Researcher: The target is a nucleoside 2-deoxyribosyltransferase from the Rhizobium/Agrobacterium group.

Its sequence is: MDINEAAKDNFQDETEQPLIFVGGPIQHAIVGSGMVERAESPIRKIHFMVQTFDFPFVSAHVAEAFGEMTNSFSPDEVTHRDYNWMRQCNLFMAVLPSDEDGRLIRTDGTHIELGWAAALGKPIIILAHSDAHSQLSHLVKGLSTVANCAIVPLERVVERSEILRQAIVDRLGAGGFAKREELIEN

The starting minibinder, 63 residues long, is: MFYAIYFLLDFNMSDEELLDFLESMLNDAKESGDDNPERLERLLRLLEEFKERMERDSDDDDR

Predicted complex (target, then binder):
Amino acid sequence: MDINEAAKDNFQDETEQPLIFVGGPIQHAIVGSGMVERAESPIRKIHFMVQTFDFPFVSAHVAEAFGEMTNSFSPDEVTHRDYNWMRQCNLFMAVLPSDEDGRLIRTDGTHIELGWAAALGKPIIILAHSDAHSQLSHLVKGLSTVANCAIVPLERVVERSEILRQAIVDRLGAGGFAKREELIEN
Amino acid sequence: MFYAIYFLLDFNMSDEELLDFLESMLNDAKESGDDNPERLERLLRLLEEFKERMERDSDDDDR
Repeated sequence: MDINEAAKDNFQDETEQPLIFVGGPIQHAIVGSGMVERAESPIRKIHFMVQTFDFPFVSAHVAEAFGEMTNSFSPDEVTHRDYNWMRQCNLFMAVLPSDEDGRLIRTDGTHIELGWAAALGKPIIILAHSDAHSQLSHLVKGLSTVANCAIVPLERVVERSEILRQAIVDRLGAGGFAKREELIEN
Repeated sequence: MFYAIYFLLDFNMSDEELLDFLESMLNDAKESGDDNPERLERLLRLLEEFKERMERDSDDDDR
């Protein structure tokens, strides 16, 4: 009797869609009453893409109206909310945009969430501009040595959304659960 | 449908940029090996509705 064969059958019976937790800067991306445009445009496009791929998702951007309601939440509420989302999710997606000078926008919270995702064994996608890759910390660049993680060029995803869809499918197949008939067979 | 587009409409993206983005999404969906007819239909309707809005707004401004 092979225990591994029984585990494979459980994946076929899964009825819930994989939940994606989309993270990225909010506090340090705000300029005046709005977000920095180079950061906001990709973040909004990623949310649109995930929605049109029909994955359920949660994000601080949606919960806080892309910055309009950020001051309505206490640190305790945000931390509790994001940790609960992290425990629930099947994949963490960190959007790490750069500003107009090509500098990564500070987001201490997203880096804490990357650590949570790695420790909890969640598949991870990091979306960062290619020319800002050298600015990522050593622990982010090396995250794939200890986690199911891929770093994907943000500008390429914005230009071609299939890159993101395939990255999601690949990560879910490698480190989570996958329904072969619902994910990619081609 | 309007729910997904909400992520884009409350934002300083030009009409041309939004049109280009919607067209790229449609092309990607057609080219993917994971064909979802409902997603394609939603993207087609979004694109058509947006083009109609651009034509109406242009007519109001210019003439």

Where does it sit?

Modeller: On a mostly helical surface, where target Phe48, Met49, Thr52 and Phe53 are flanked by charged residues, including Arg44, Lys45, Arg160 and Arg165. Every structure and every verdict on binding here is computed, not measured.

Researcher: With the start as the incumbent, how does a binder carrying I5K, L22F and L46N fare?

Modeller: Leu22 and Leu46 rest against target Phe48, which Ile5 grazes. The candidate ranks worse. It has no reliable placement, so disturbed packing around that ring is only a guess.

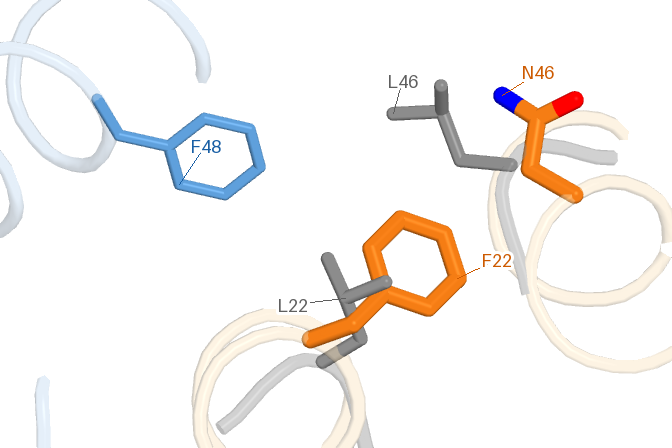
L46N and L22F near target Phe48, overlaid on the earlier pose, with old side chains gray, new ones orange and target residues blue. Each close-up shows one of several predicted models, with close polar atoms joined by dashes; some don't hold up in repeat predictions, and the text doesn't count them.

Researcher: What about L8D, M13V and M25I?

Modeller: Leu8 touches target Arg44, Lys45 and Phe48; Met13 meets target Lys45; Met25 covers target Phe48, Met49, Thr52 and Ser161. Predicted affinity is lower. The pose is uncertain, but charged or shorter replacements may cover this surface poorly.

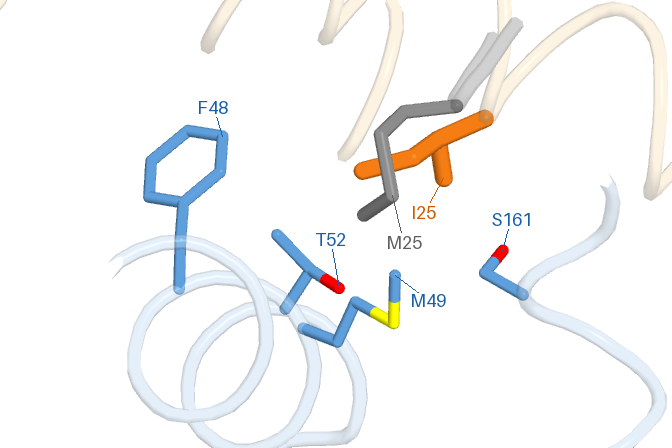
M25I beside target Phe48, Met49, Thr52 and Ser161.

Researcher: And Y6Q, L8E and R42K?

Modeller: Tyr6 brushes target Arg44, beside Leu8's patch, and Arg42 forms a salt bridge with target Asp54. This comes out behind in the prediction. No dependable structure emerges, though glutamate plausibly suits target Phe48 less than leucine does.

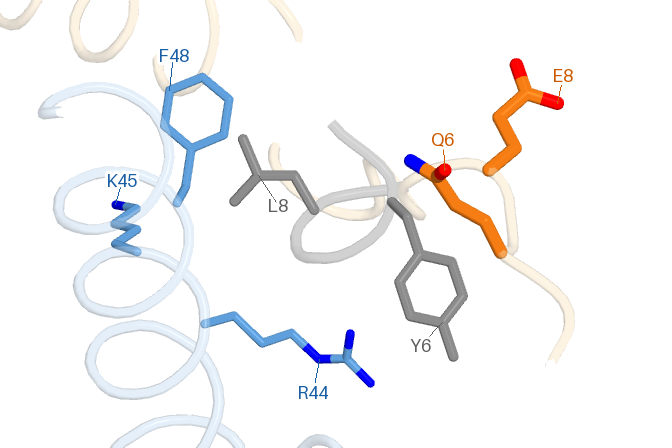
L8E and Y6Q on the earlier pose, with target Arg44, Lys45 and Phe48.

Researcher: Suppose L8E comes with D10Y and D28E?

Modeller: Asp10 skims target Glu40 and Arg44, while Asp28 lies against target Arg160 and hydrogen-bonds to Ser161. Predicted affinity decreases, and the placement is unresolved. An acid at binder position 8 is again a suspect, though never tested alone.

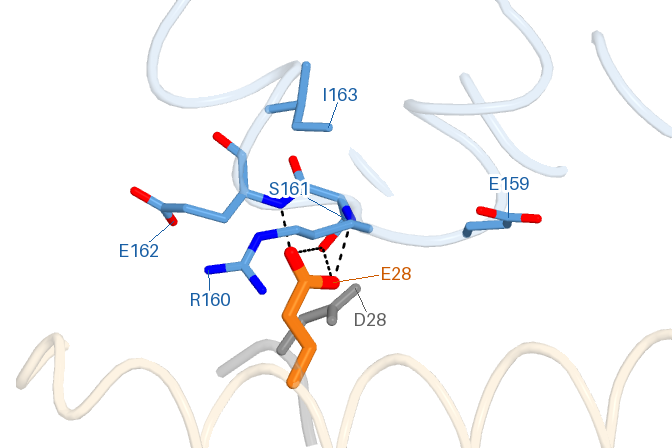
D28E with target Glu159, Arg160, Ser161 and Glu162.

Researcher: What do L22K and R42Q do?

Modeller: They replace a contact with target Phe48 and the bridge to target Asp54. The pair ranks worse, without a trustworthy pose. Either a charge beside the ring or the missing ion pair could be responsible.

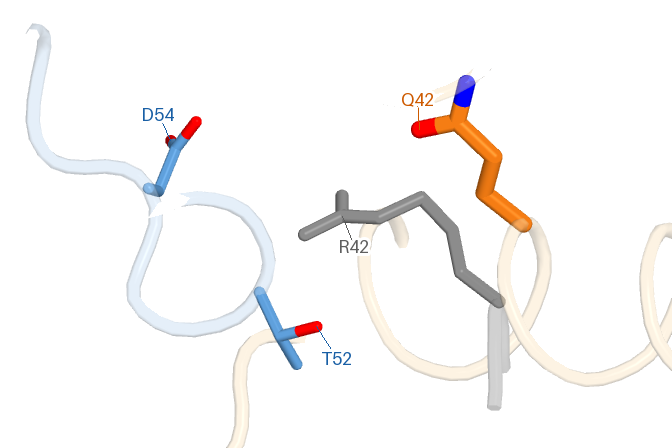
R42Q near target Thr52 and Asp54.

Researcher: How about D28V with R39Y?

Modeller: Asp28 bonds to target Ser161; Arg39 lies on target Thr52 and Phe53, near the like charge of Arg165. Predicted affinity is lower. The new contacts are uncertain, but valine cannot make aspartate's side-chain hydrogen bonds, which may matter.

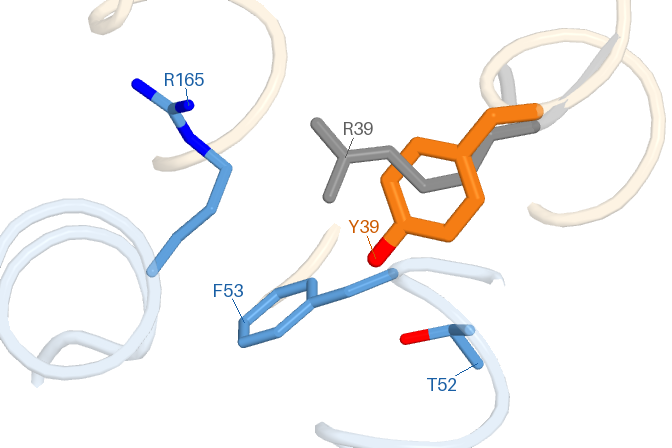
R39Y on the earlier pose, with target Thr52, Phe53 and Arg165.

Researcher: And Y3W with R39L?

Modeller: Tyr3 leans on target Gln51, and Arg39 sits as before. This candidate ranks far better and becomes the incumbent. Trp3 only grazes target Gln51 and binder Leu46 loosens from target Phe48, while Leu39 keeps the packing on target Thr52 and Phe53. Relief of repulsion from target Arg165 is a likely contributor. Tyrosine also removes that charge, but its bulk or the accompanying D28V may mask any benefit.

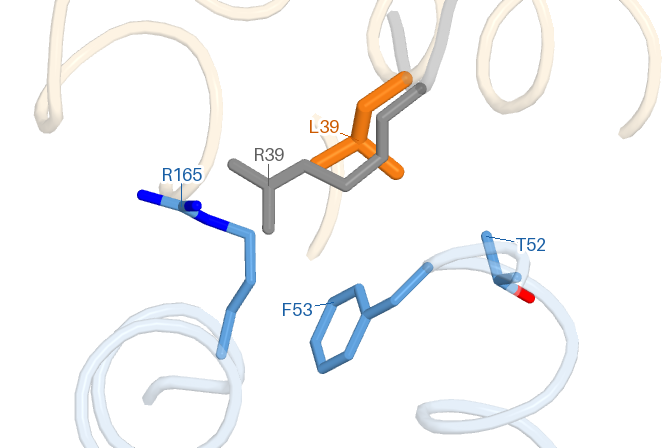
R39L with target Thr52, Phe53 and Arg165, the old binder overlaid on the new pose.

Researcher: What happens with Y6E, L44E and L46I?

Modeller: Tyr6 and Leu44 have no lasting target contact, and Leu46 now just brushes target Phe48 and Thr52. Predicted affinity increases, so all three carry forward. Ile46 packs against target Phe48, and binder Phe11 gains target Lys45 and Phe48, although binder Ala4 and Phe7 lose contacts. Better packing may help, as may added negative charge near a basic site.

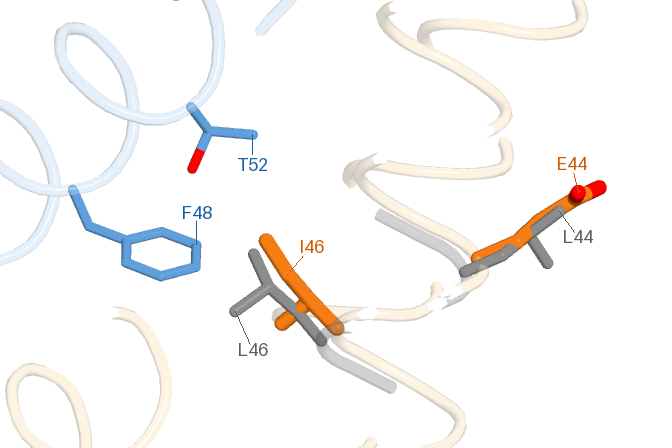
L46I and L44E, with target Phe48 and Thr52.

Researcher: Then A4F, D10E and I46S?

Modeller: Ala4 grazes target Phe48, Ile46 presses on it, and Asp10 skims target Arg44. Predicted affinity is far lower. Phe4 reaches target Gln51, but Glu10 and Ser46 hold nothing steadily, and binder Phe11 leaves target Phe48. Uncovering that ring probably hurts, since small, polar serine is a poor substitute for isoleucine.

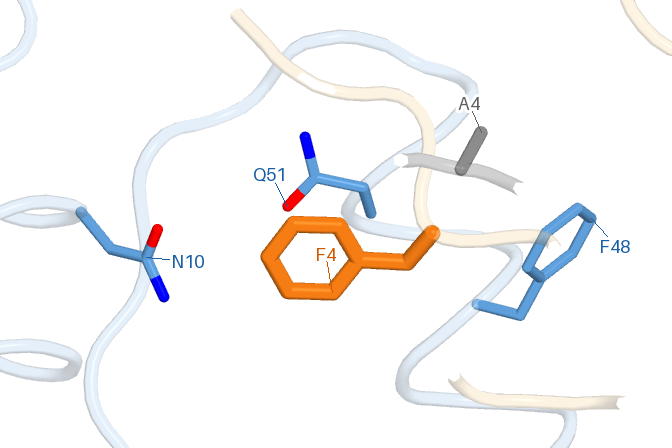
A4F with target Asn10, Phe48 and Gln51.

Researcher: What of M13I, D35P and N36D?

Modeller: Met13 rests on target Lys45, Asp35 has no steady partner, and Asn36 brushes target Arg165. The candidate comes out ahead in the prediction and is the new incumbent. Ile13 only grazes target Lys45, and neither Pro35 nor Asp36 holds the target. The pose shifts, however: binder Ile5 meets target Phe48, and binder Phe7 regains target Val62 and a backbone hydrogen bond to Arg44. The benefit may be indirect, perhaps through proline stiffening its loop.

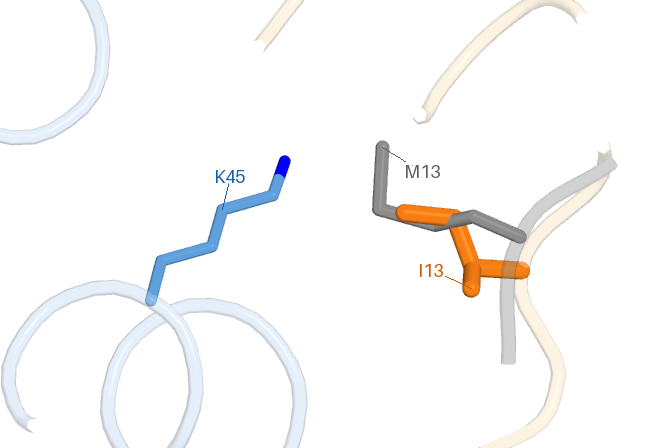
M13I beside target Lys45.

Researcher: How do N12G and D57A compare?

Modeller: Neither original residue consistently touches the target. The candidate ranks worse. The replacements make no steady contact either, but binder Leu8 loses target His47 and its backbone bond to Arg44. Glycine may make the loop too flexible.

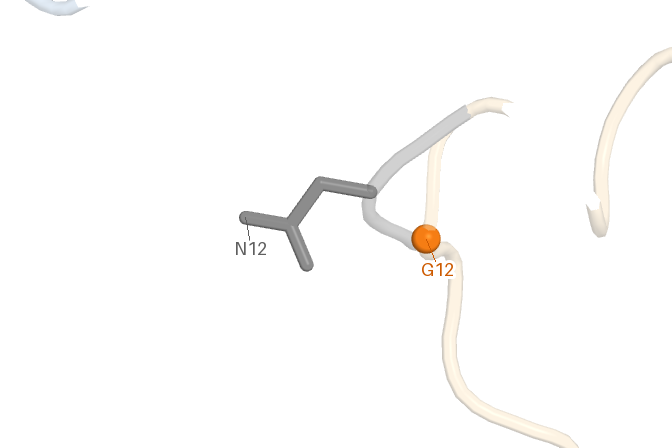
N12G, with no target residue close enough to draw.

Researcher: And N12G with S24N?

Modeller: Asn12 is unengaged, while Ser24 hydrogen-bonds to the backbone of target Glu159. Predicted affinity decreases. Asn24 keeps that bond, yet binder Leu8 again loses its hold on target Arg44 and His47. That points toward the shared glycine without proving it.

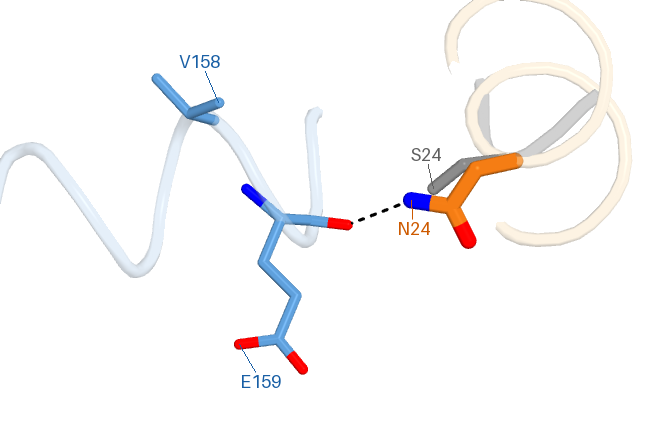
S24N near target Val158 and Glu159.

Researcher: What about L9V and F11K?

Modeller: Leu9 lies against target Lys45 and Phe48, and Phe11 against target Glu40, Ser41 and Arg44. This pair comes out behind in the prediction. Val9 loses contact, seemingly too short, while Lys11 still touches target Arg44 but brings a like charge that probably repels it.

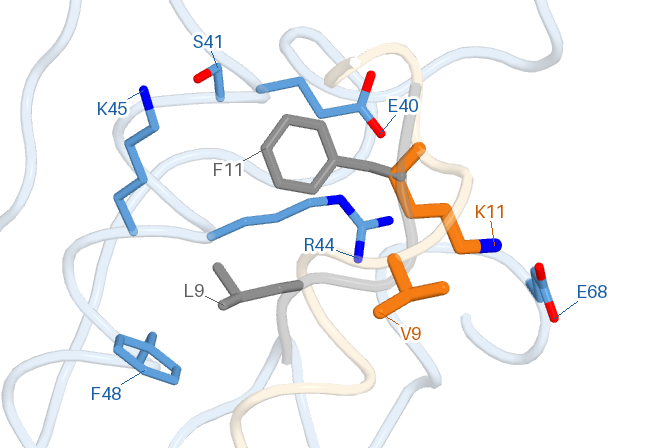
F11K and L9V with target Glu40, Ser41, Arg44, Lys45 and Phe48.

Researcher: Suppose the changes are F21L, S24N and R56E?

Modeller: Phe21 spans target Lys45, Phe48 and Met49, Ser24 bonds to target Glu159, and Arg56 has no stable contact. Predicted affinity decreases sharply. The pose shifts, Leu21 misses target Met49, and Asn24 loses the bond. Since asparagine keeps it in the other S24N candidate, the smaller side chain at binder position 21 is a likelier cause, though Glu56 could act from a distance.

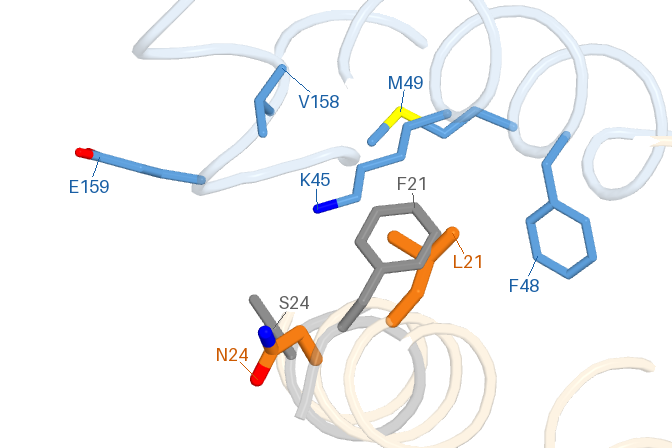
F21L and S24N with target Lys45, Phe48, Met49 and Glu159.

Researcher: How do L9R, F11Y and D28G fare?

Modeller: Leu9 and Phe11 sit as described, and Asp28 now makes a salt bridge with target Arg160 and bonds to the backbone of Ser161. The candidate ranks far worse. Tyr11 keeps phenylalanine's partners and adds target Glu37, but Arg9 disengages and Gly28 merely brushes target Glu162. Those losses probably outweigh the addition.

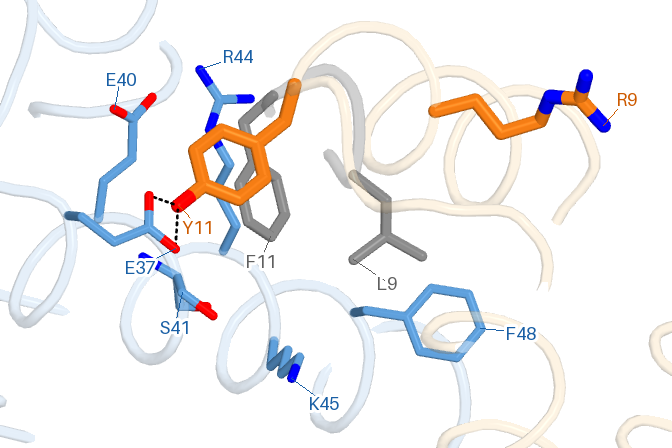
F11Y and L9R with target Glu37, Glu40, Ser41, Arg44, Lys45 and Phe48.

Researcher: And L8M, E17D and R42F?

Modeller: Leu8 nestles among target His47, Phe48, Gln51, Phe57 and Phe66, with a backbone bond to Arg44. Glu17 pairs with target Lys45, and Arg42 touches target Asp54 and bonds to the backbone of Thr52. This comes out far behind in the prediction. The binder sits differently, with Met8 and Asp17 disengaged and Phe42 on target Lys45, Phe48 and Met49. The new ring may compete for that patch, but the changes cannot be separated.

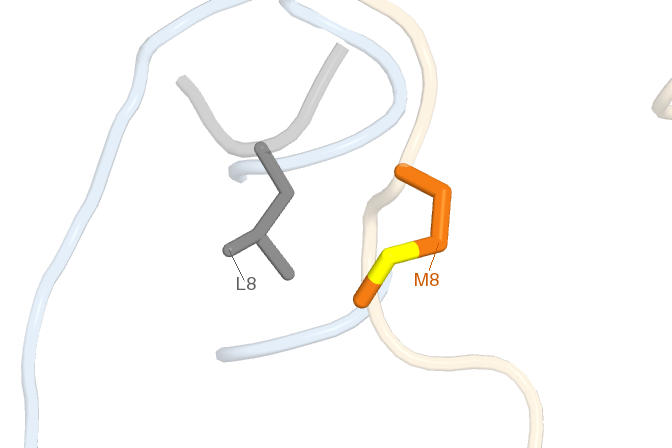
L8M, the old binder overlaid on the new pose, with no target residue near enough to draw.

Researcher: Which design is best overall?

Modeller: The incumbent carrying Y3W, Y6E, M13I, D35P, N36D, R39L, L44E and L46I. It ranks far better than the start, and its interface is predicted with confidence.

Its sequence is: MFWAIEFLLDFNISDEELLDFLESMLNDAKESGDPDPELLERLERILEEFKERMERDSDDDDR

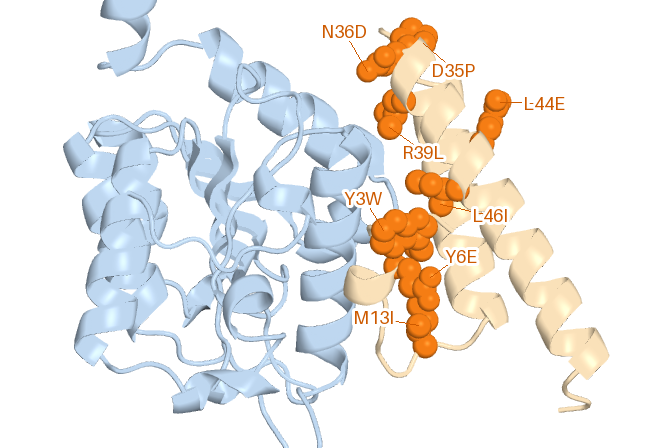
The final complex, target pale blue and binder pale orange, with side chains that differ from the start as orange spheres.

Researcher: What does this target want from a binder?

Modeller: The predictions favor hydrophobic cover around target Phe48, supplied by binder Ile5, Leu8, Leu9, Phe21, Leu22, Met25 and Ile46. Binder Leu39 and Leu43 extend it over target Thr52, and an aromatic ring at binder position 11 lies along target Arg44. At the rim they favor polar partners: binder Glu17 for target Lys45, binder Asp28 for target Arg160 and Ser161, and binder Arg42 beside target Asp54.

They disfavor acids at binder position 8, positive charge at 9, 11 or 39, polar residues at 46, glycine at 12, a smaller side chain at 21, and replacing Asp28 or Arg42. Because the changes always come in groups, each preference remains an inference.